User: The target is an RCK N-terminal domain-containing protein from Bacteroidota.

Target sequence: MKKFEILLVVKSTAPVIEKLKNHNNINIHLANDEEQAIDQMSARNIDIIVYEGSADFSLRNKLKSLKTILRPDAEIVEYDERNLNALPDDLKMAMEKINSKYDGMPKFFEGPELD

Starting nanobody: QVQLVESGGGLVQPGGRLRLSCAASGFTGSPTFSQWYRQSPGTERELVAAILIRDGRTDYGDSVKGRFTISRDNAKTTVYLEMNSLKPEDTATYYCSAHQKGTEYWGRGTQVTVSS

Predicted starting complex, target first:
């Protein structure tokens, strides 16, 4: 069974990793700068790129461009460290968007029941 | 000591063309990723184009697709922006950026004015 491949782009990760680590429908890959993000996107079929929304505009724009260049079908999800509880729902929406691109069949069974 | 210097801006009539250059000096090796941005007074900075230096793949902002082309020289130290079919809405200060080893560098900008 396939899982969603998540690239988490963060400089300091503990709270967001703890929020996500016990979900059985995702694999988390880490990058703490643009070179690591390029390496991960080049080497893996990344489905969702996750970054913290208070990051400066430069990181946001870099990730948008890198997504378009390296993984055009990937979704980007921005999270707010002050409202980390919203992240699972935002990921579900991204997963639904990815699954809606497949003719008649979701990419992943077991629907994204993140909590 | 690391510097990015934009050049090639100026005043041009609608429908005209310009070529911007972004020359990099002081880097150890080639940057990994480079972008052109633009900004008009009172607006947010807008992505114009991006290039992955190692293999030349590119991305463009929606408002410039088909009119602008980003490229690099063989030495991978200069990034260009070829601007065709210029419109008054393209009037802005154009900035280049380059990324190396987790650090982003910016030039001071070059002005492009499109006016009849």
């Amino acid at each position: 069974m396939k899982k969603f491949e998540i690239l988490l782009v963060v400089k300091s990760t503990a709270p967001v990793i703890e929020k996500l680590k016990n979900h059985n429908n995702i694999n988390i890959h880490l990058a703490n700068d643009e070179e690591q993000a390029i390496d991960q996107m080049s080497a893996r079929n990344i489905d969702i790129i996750v970054y913290e929304g208070s990051a400066d505009f430069s990181l946001r724009n870099k990730l948008k461009s890198l997504k378009t260049i390296l993984r055009p079908d990937a979704e980007i999800v921005e999270y707010d460290e002050r409202n980390l509880n919203a992240l699972p729902d935002d990921l579900k929406m991204a997963m639904e968007k990815i699954n809606s691109k497949y003719d008649g069949m979701p990419k992943f069974f077991e629907g994204p029941e993140l909590d | 000591q690391v510097q990015l210097v934009e050049s090639g801006g100026g005043l041009v009539q609608p429908g005209g063309r310009l070529r911007l250059s972004c020359a990099a000096s002081g880097f150890t090796g080639s940057p990994t990723f480079s972008q052109w941005y633009r900004q008009s007074p009172g607006t947010e900075r807008e992505l114009v184009a991006a290039i992955l230096i190692r293999d030349g793949r590119t991305d463009y902002g929606d408002s410039v697709k088909g009119r602008f082309t980003i490229s690099r020289d063989n030495a991978k130290t200069t990034v260009y922006l070829e601007m065709n079919s210029l419109k008054p809405e393209d009037t802005a200060t154009y900035y280049c950026s380059a990324h190396q080893k987790g650090t982003e560098y910016w030039g001071r900008g070059t002005q492009v004015t499109v006016s009849s």

All structures here, and all verdicts on whether binding rises, falls or holds, are computed rather than measured.

Numbering each chain sequentially, the first candidate makes the binder replacements T32I, H99Y and E104D. T32 rests against target E35, H99 lies against target E34 and K62, and E104 hydrogen-bonds to target S58. What happens?

Expert: Computed binding goes up sharply, and this becomes the template. I32 keeps the E35 contact, while Y99 adds a hydrogen bond to E34. D104 retains S58 and forms a salt bridge with K62, despite lying near the negative E34. Binder L52 also gains target L70, and binder D59 hydrogen-bonds to target S65. The added polar pairings plausibly help, but no single replacement can be credited.

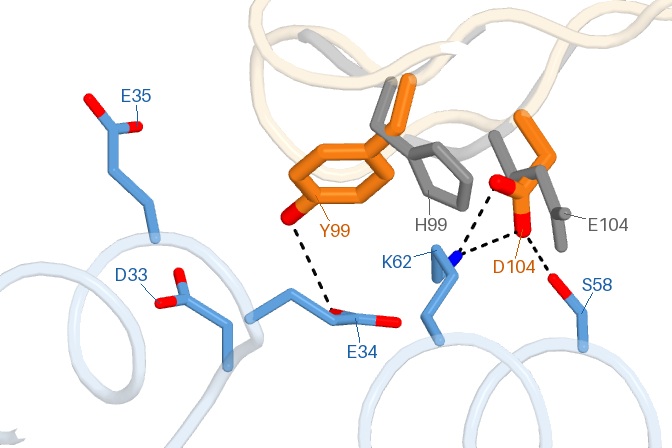
H99Y and E104D near target E34, S58 and K62, with old side chains gray, new ones orange and target residues blue. The close-ups each come from a single predicted structure, whose polar contacts are dashed; the text goes by what most predictions agree on, which may be fewer bonds.

User: What about F33W with D104S? F33 contacts target K62, S65, L66 and I69, and D104 pairs with target S58 and K62.

Expert: The predicted effect is strongly negative, and no reliable binding arrangement emerges. Tryptophan may crowd the helix, and serine cannot form the salt bridge.

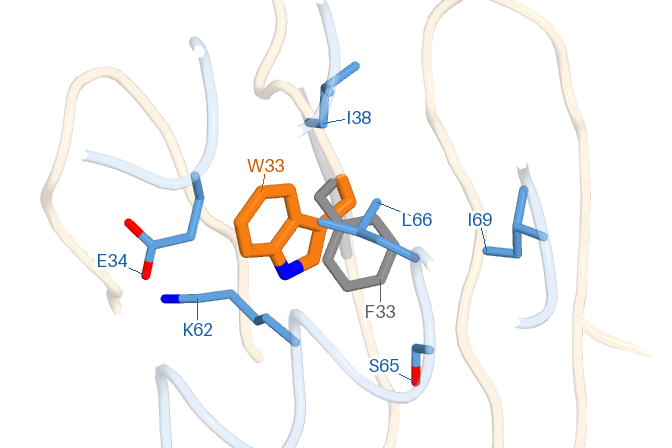
F33W overlaid on the template's pose, near target K62, S65, L66 and I69.

User: In CDR2, R57 leans on target I69, while D59 bonds to target S65 and touches T68 and I69. How do R57V and D59L fare?

Expert: Computed binding falls steeply, leaving the nanobody's placement uncertain. Greasier side chains might seem suited to I69, but leucine cannot accept the S65 hydrogen bond, and valine may lack reach.

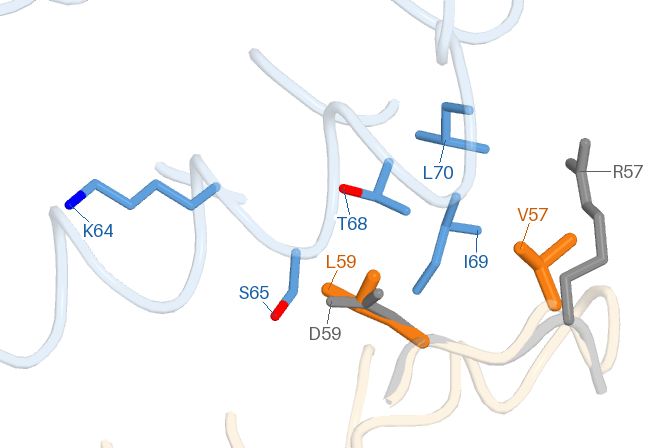
D59L and R57V overlaid on the template's pose, near target S65, T68 and I69.

User: Take D59A with D104S, at the aspartates that engage target S65 and target S58 and K62, respectively.

Expert: This is predicted to be highly deleterious, with no dependable model of the complex. Removing both carboxylates probably costs polar anchors in two separate loops.

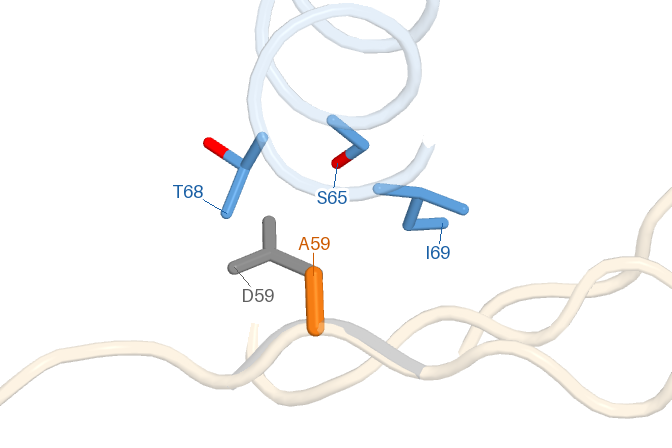
D59A overlaid on the template's pose, beside target S65, T68 and I69.

User: And F33L, L52N and R57K? All three original residues touch target I69, with F33 also on K62, S65 and L66, and L52 on L70.

Expert: Predicted binding drops a long way, and the docking is unresolved. Asparagine seems a poor partner for the hydrophobic I69 and L70, though its share of the loss is unknown.

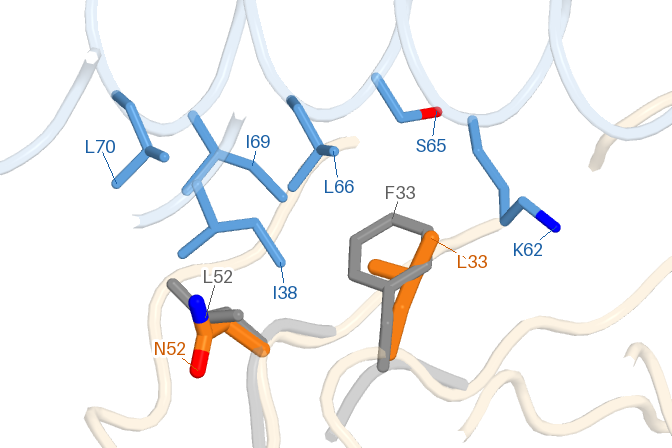
F33L and L52N overlaid on the template's pose, near target L66, I69 and L70.

User: Next come A50G, R54N and D104N. A50 grazes target S65, R54 hydrogen-bonds to target S42, and D104 bridges to target K62.

Expert: The predicted effect is negative and large, without a trustworthy pose. Asparagine keeps aspartate's shape but not its charge, which may matter at 104, although the CDR2 replacements could also contribute.

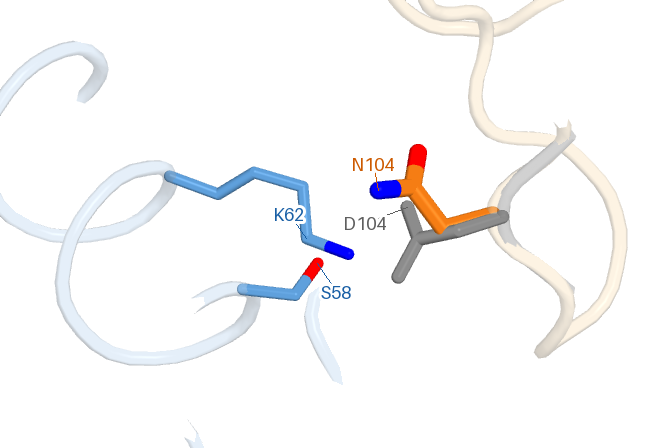
D104N overlaid on the template's pose, beside target S58 and K62.

User: What of R57Y, T58A and Y99S? R57 sits against target I69, T58 just brushes it, and Y99 bonds to target E34 while lying against K62.

Expert: Computed binding goes down. Y57 and A58 keep similar contacts with I69. S99 hydrogen-bonds to K62 but loses E34, which bonds to the backbone of binder G102, and binder F33 loses I69. Serine probably fills less of the space between E34 and K62 than the ring does.

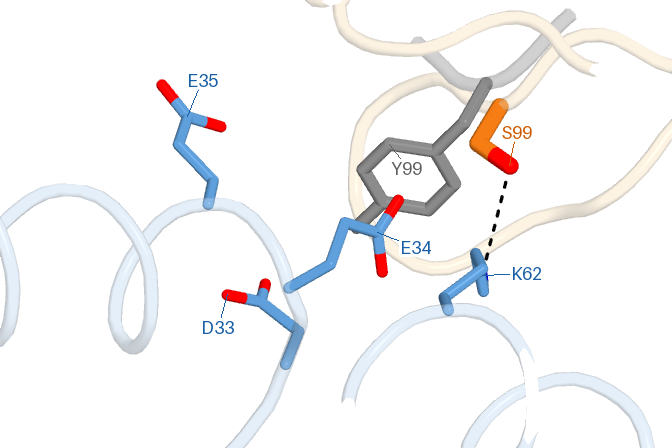
Y99S beside target E34, E35 and K62.

User: Suppose CDR3 takes Y99R and D104G. Both original residues contact target K62, with Y99 also bonded to E34 and D104 to S58.

Expert: The pair is predicted to be severely deleterious, and no settled pose is found. Arginine could attract E34 but may be repelled by K62, while glycine gives up the salt bridge.

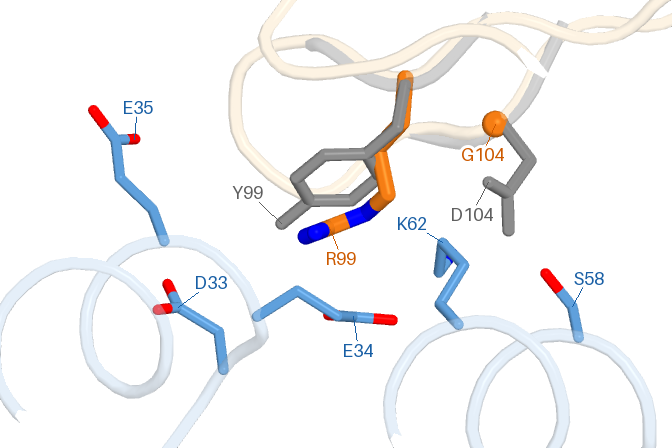
Y99R and D104G overlaid on the template's pose, near target E34, S58 and K62.

User: How about F33D and R54K? F33 covers target K62, S65, L66 and I69, and R54 bonds to target S42.

Expert: Computed binding plunges, and the modelled arrangement is unreliable. A carboxylate against L66 and I69 is likely costly, even with K62 nearby, and lysine may not reproduce the S42 bond.

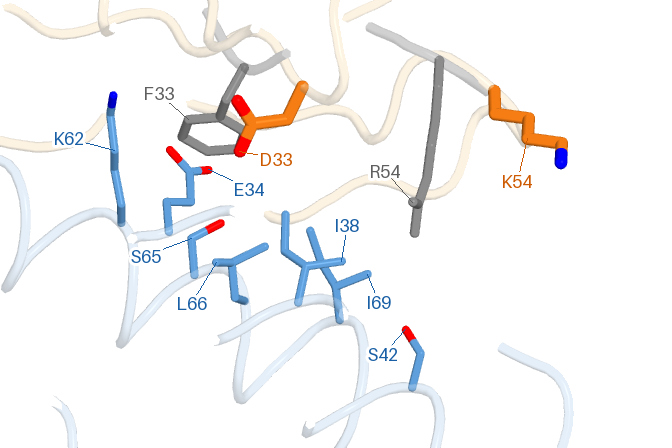
F33D and R54K near target S42, K62, L66 and I69.

User: Consider D55N with R57K. D55 has no consistent target contact, and R57 rests on target I69.

Expert: The predicted effect is positive, so both enter the template. K57 still lies against I69, and N55 lightly touches target L70. Shedding a charge beside this hydrophobic patch may help, but the contacts explain little.

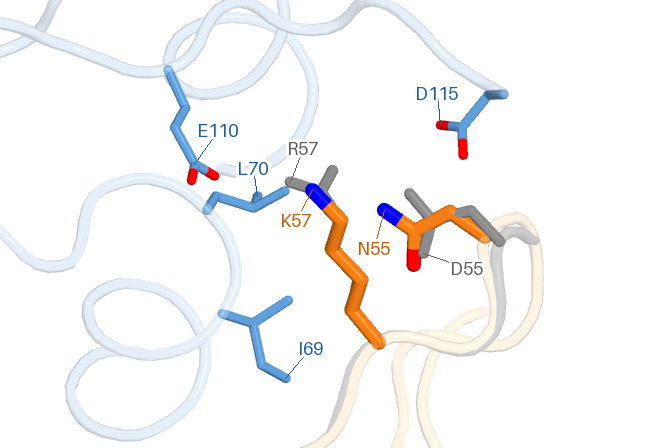
R57K and D55N near target I69 and L70, with the old binder overlaid on the new pose.

User: In CDR1, what do F33M and S34M do? F33 touches target K62, S65, L66 and I69, while S34 has no lasting target contact.

Expert: They are predicted to be beneficial, and the template takes both. M33 contacts only K62 and L66, M34 makes no regular target contact, and binder D104 now also lies near the like-charged target D56. These contacts do not account for the gain. Flexible methionine may fit better at 33, or M34 may support the loop.

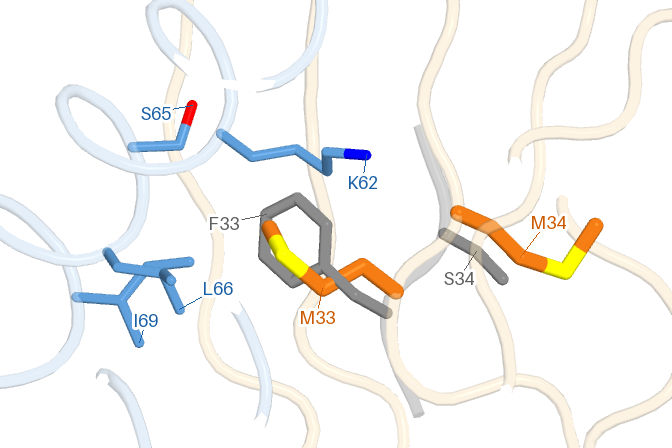
F33M and S34M near target K62, S65, L66 and I69.

User: What about D59Q and D104W? D59 bonds to target S65, and D104 holds target S58 and K62, close to E34 and D56.

Expert: Computed binding goes far down, with no credible placement. Removing the repulsion at 104 also removes the salt bridge and adds bulk. Glutamine can hydrogen-bond, but may be too long at 59.

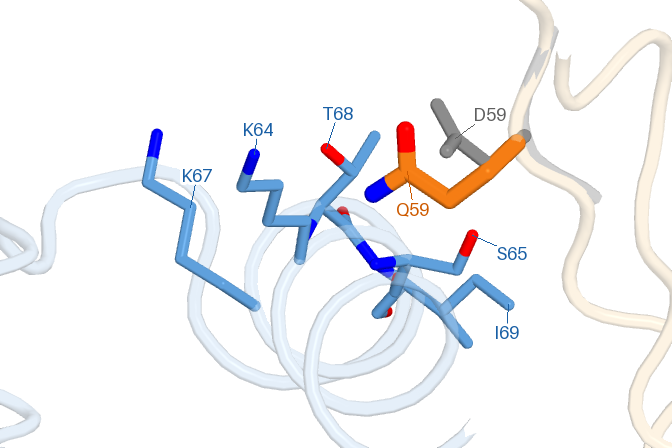
D59Q overlaid on the template's pose, near target S65, T68 and I69.

User: Another candidate combines M33K, K57F and Y99H. M33 contacts target K62 and L66, K57 meets target I69, and Y99 bonds to target E34.

Expert: A large negative effect is predicted, and the pose is in doubt. K33 would put a positive charge beside K62, and histidine lacks the E34 bond in the starting design, so either may contribute.

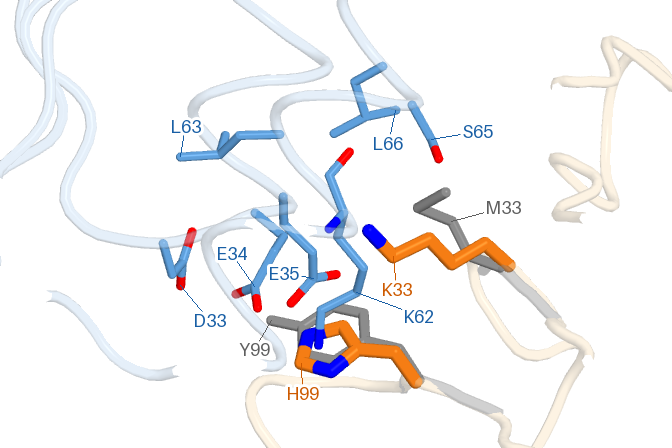
Y99H and M33K overlaid on the template's pose, near target E34, K62 and L66.

User: And R54E with Y99R? R54 now only skims target I38 and S42, while Y99 lies against target E34 and K62.

Expert: Predicted binding falls heavily, with no clear docking. This second loss involving R99 suggests that arginine is ill suited beside K62, though charge reversal at 54 could matter too.

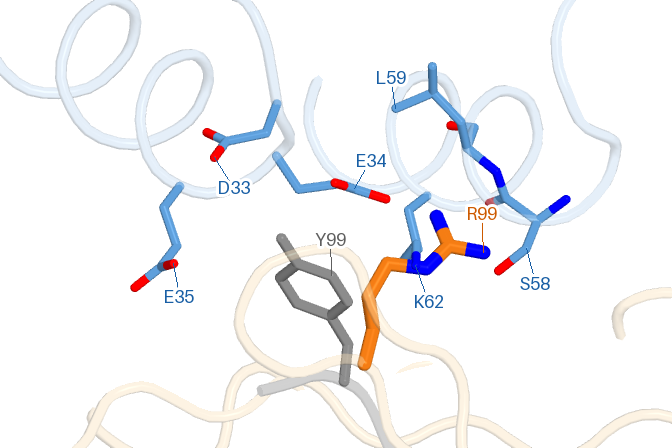
Y99R overlaid on the template's pose, near target E34, E35 and K62.

User: How do A50Q, N55Y and Y99E fare? A50 grazes target S65, N55 brushes target I69 and L70, and Y99 bonds to target E34.

Expert: They are predicted to be strongly deleterious, leaving the geometry uncertain. Glutamate would face the like-charged E34, and the larger CDR2 side chains may crowd the helix.

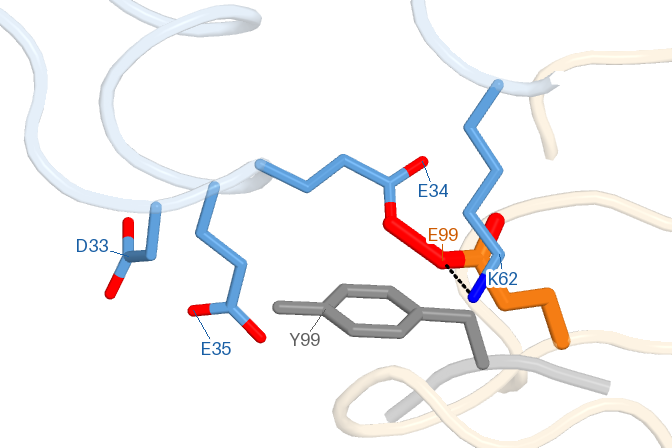
Y99E beside target E34, E35 and K62.

User: What happens with A50V, K57R and Y99F? A50 lightly meets target S65, K57 rests on target I69, and Y99 contacts target E34 and K62.

Expert: Computed binding goes down substantially, and the nanobody shifts. F99 keeps both neighbors but cannot hydrogen-bond to E34. R57 stays on I69, and V50 brushes S65 and I69. Binder Y37 loses target N61, and binder D59 loses S65. The missing hydroxyl or the added bulk at 50 may be responsible.

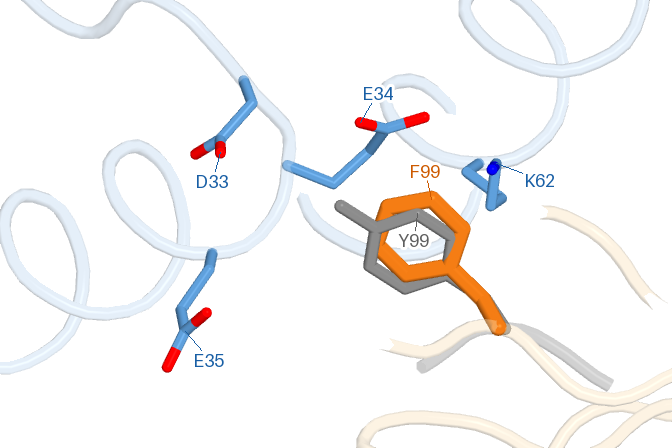
Y99F beside target E34, E35 and K62.

User: Which design is best overall, and what does this target want?

Expert: The best carries T32I, F33M, S34M, D55N, R57K, H99Y and E104D. Its modelled interface is confident, and its predicted binding is far above the start.

Final sequence: QVQLVESGGGLVQPGGRLRLSCAASGFTGSPIMMQWYRQSPGTERELVAAILIRNGKTDYGDSVKGRFTISRDNAKTTVYLEMNSLKPEDTATYYCSAYQKGTDYWGRGTQVTVSS

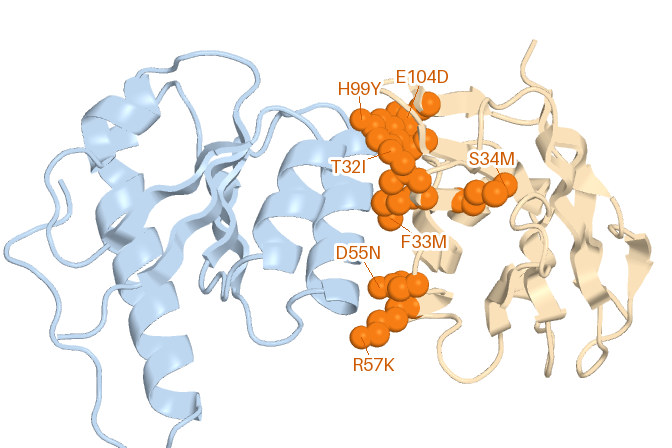
The whole final complex, with the target pale blue, the binder pale orange and side chains that differ from the start as orange spheres.

The predictions favor a tyrosine at binder 99, lying against target E34 and K62 and bonding to E34. They also favor two aspartates, D104 for target S58 and K62 and D59 for target S65.

Nonpolar contact comes from binder M33 on target K62 and L66, L52 on I69 and L70, and K57, presumably through its carbon chain, on I69. Binder I32 meets target E35 and Q35 meets K62, while framework Y37 and R45 lie against target F57.

The predictions disfavor candidates that remove either aspartate, put a charge at 33 or 99, drop the tyrosine, make 52 polar or enlarge 50. Because every candidate combines replacements, these preferences are inferred from patterns, with no position tested alone.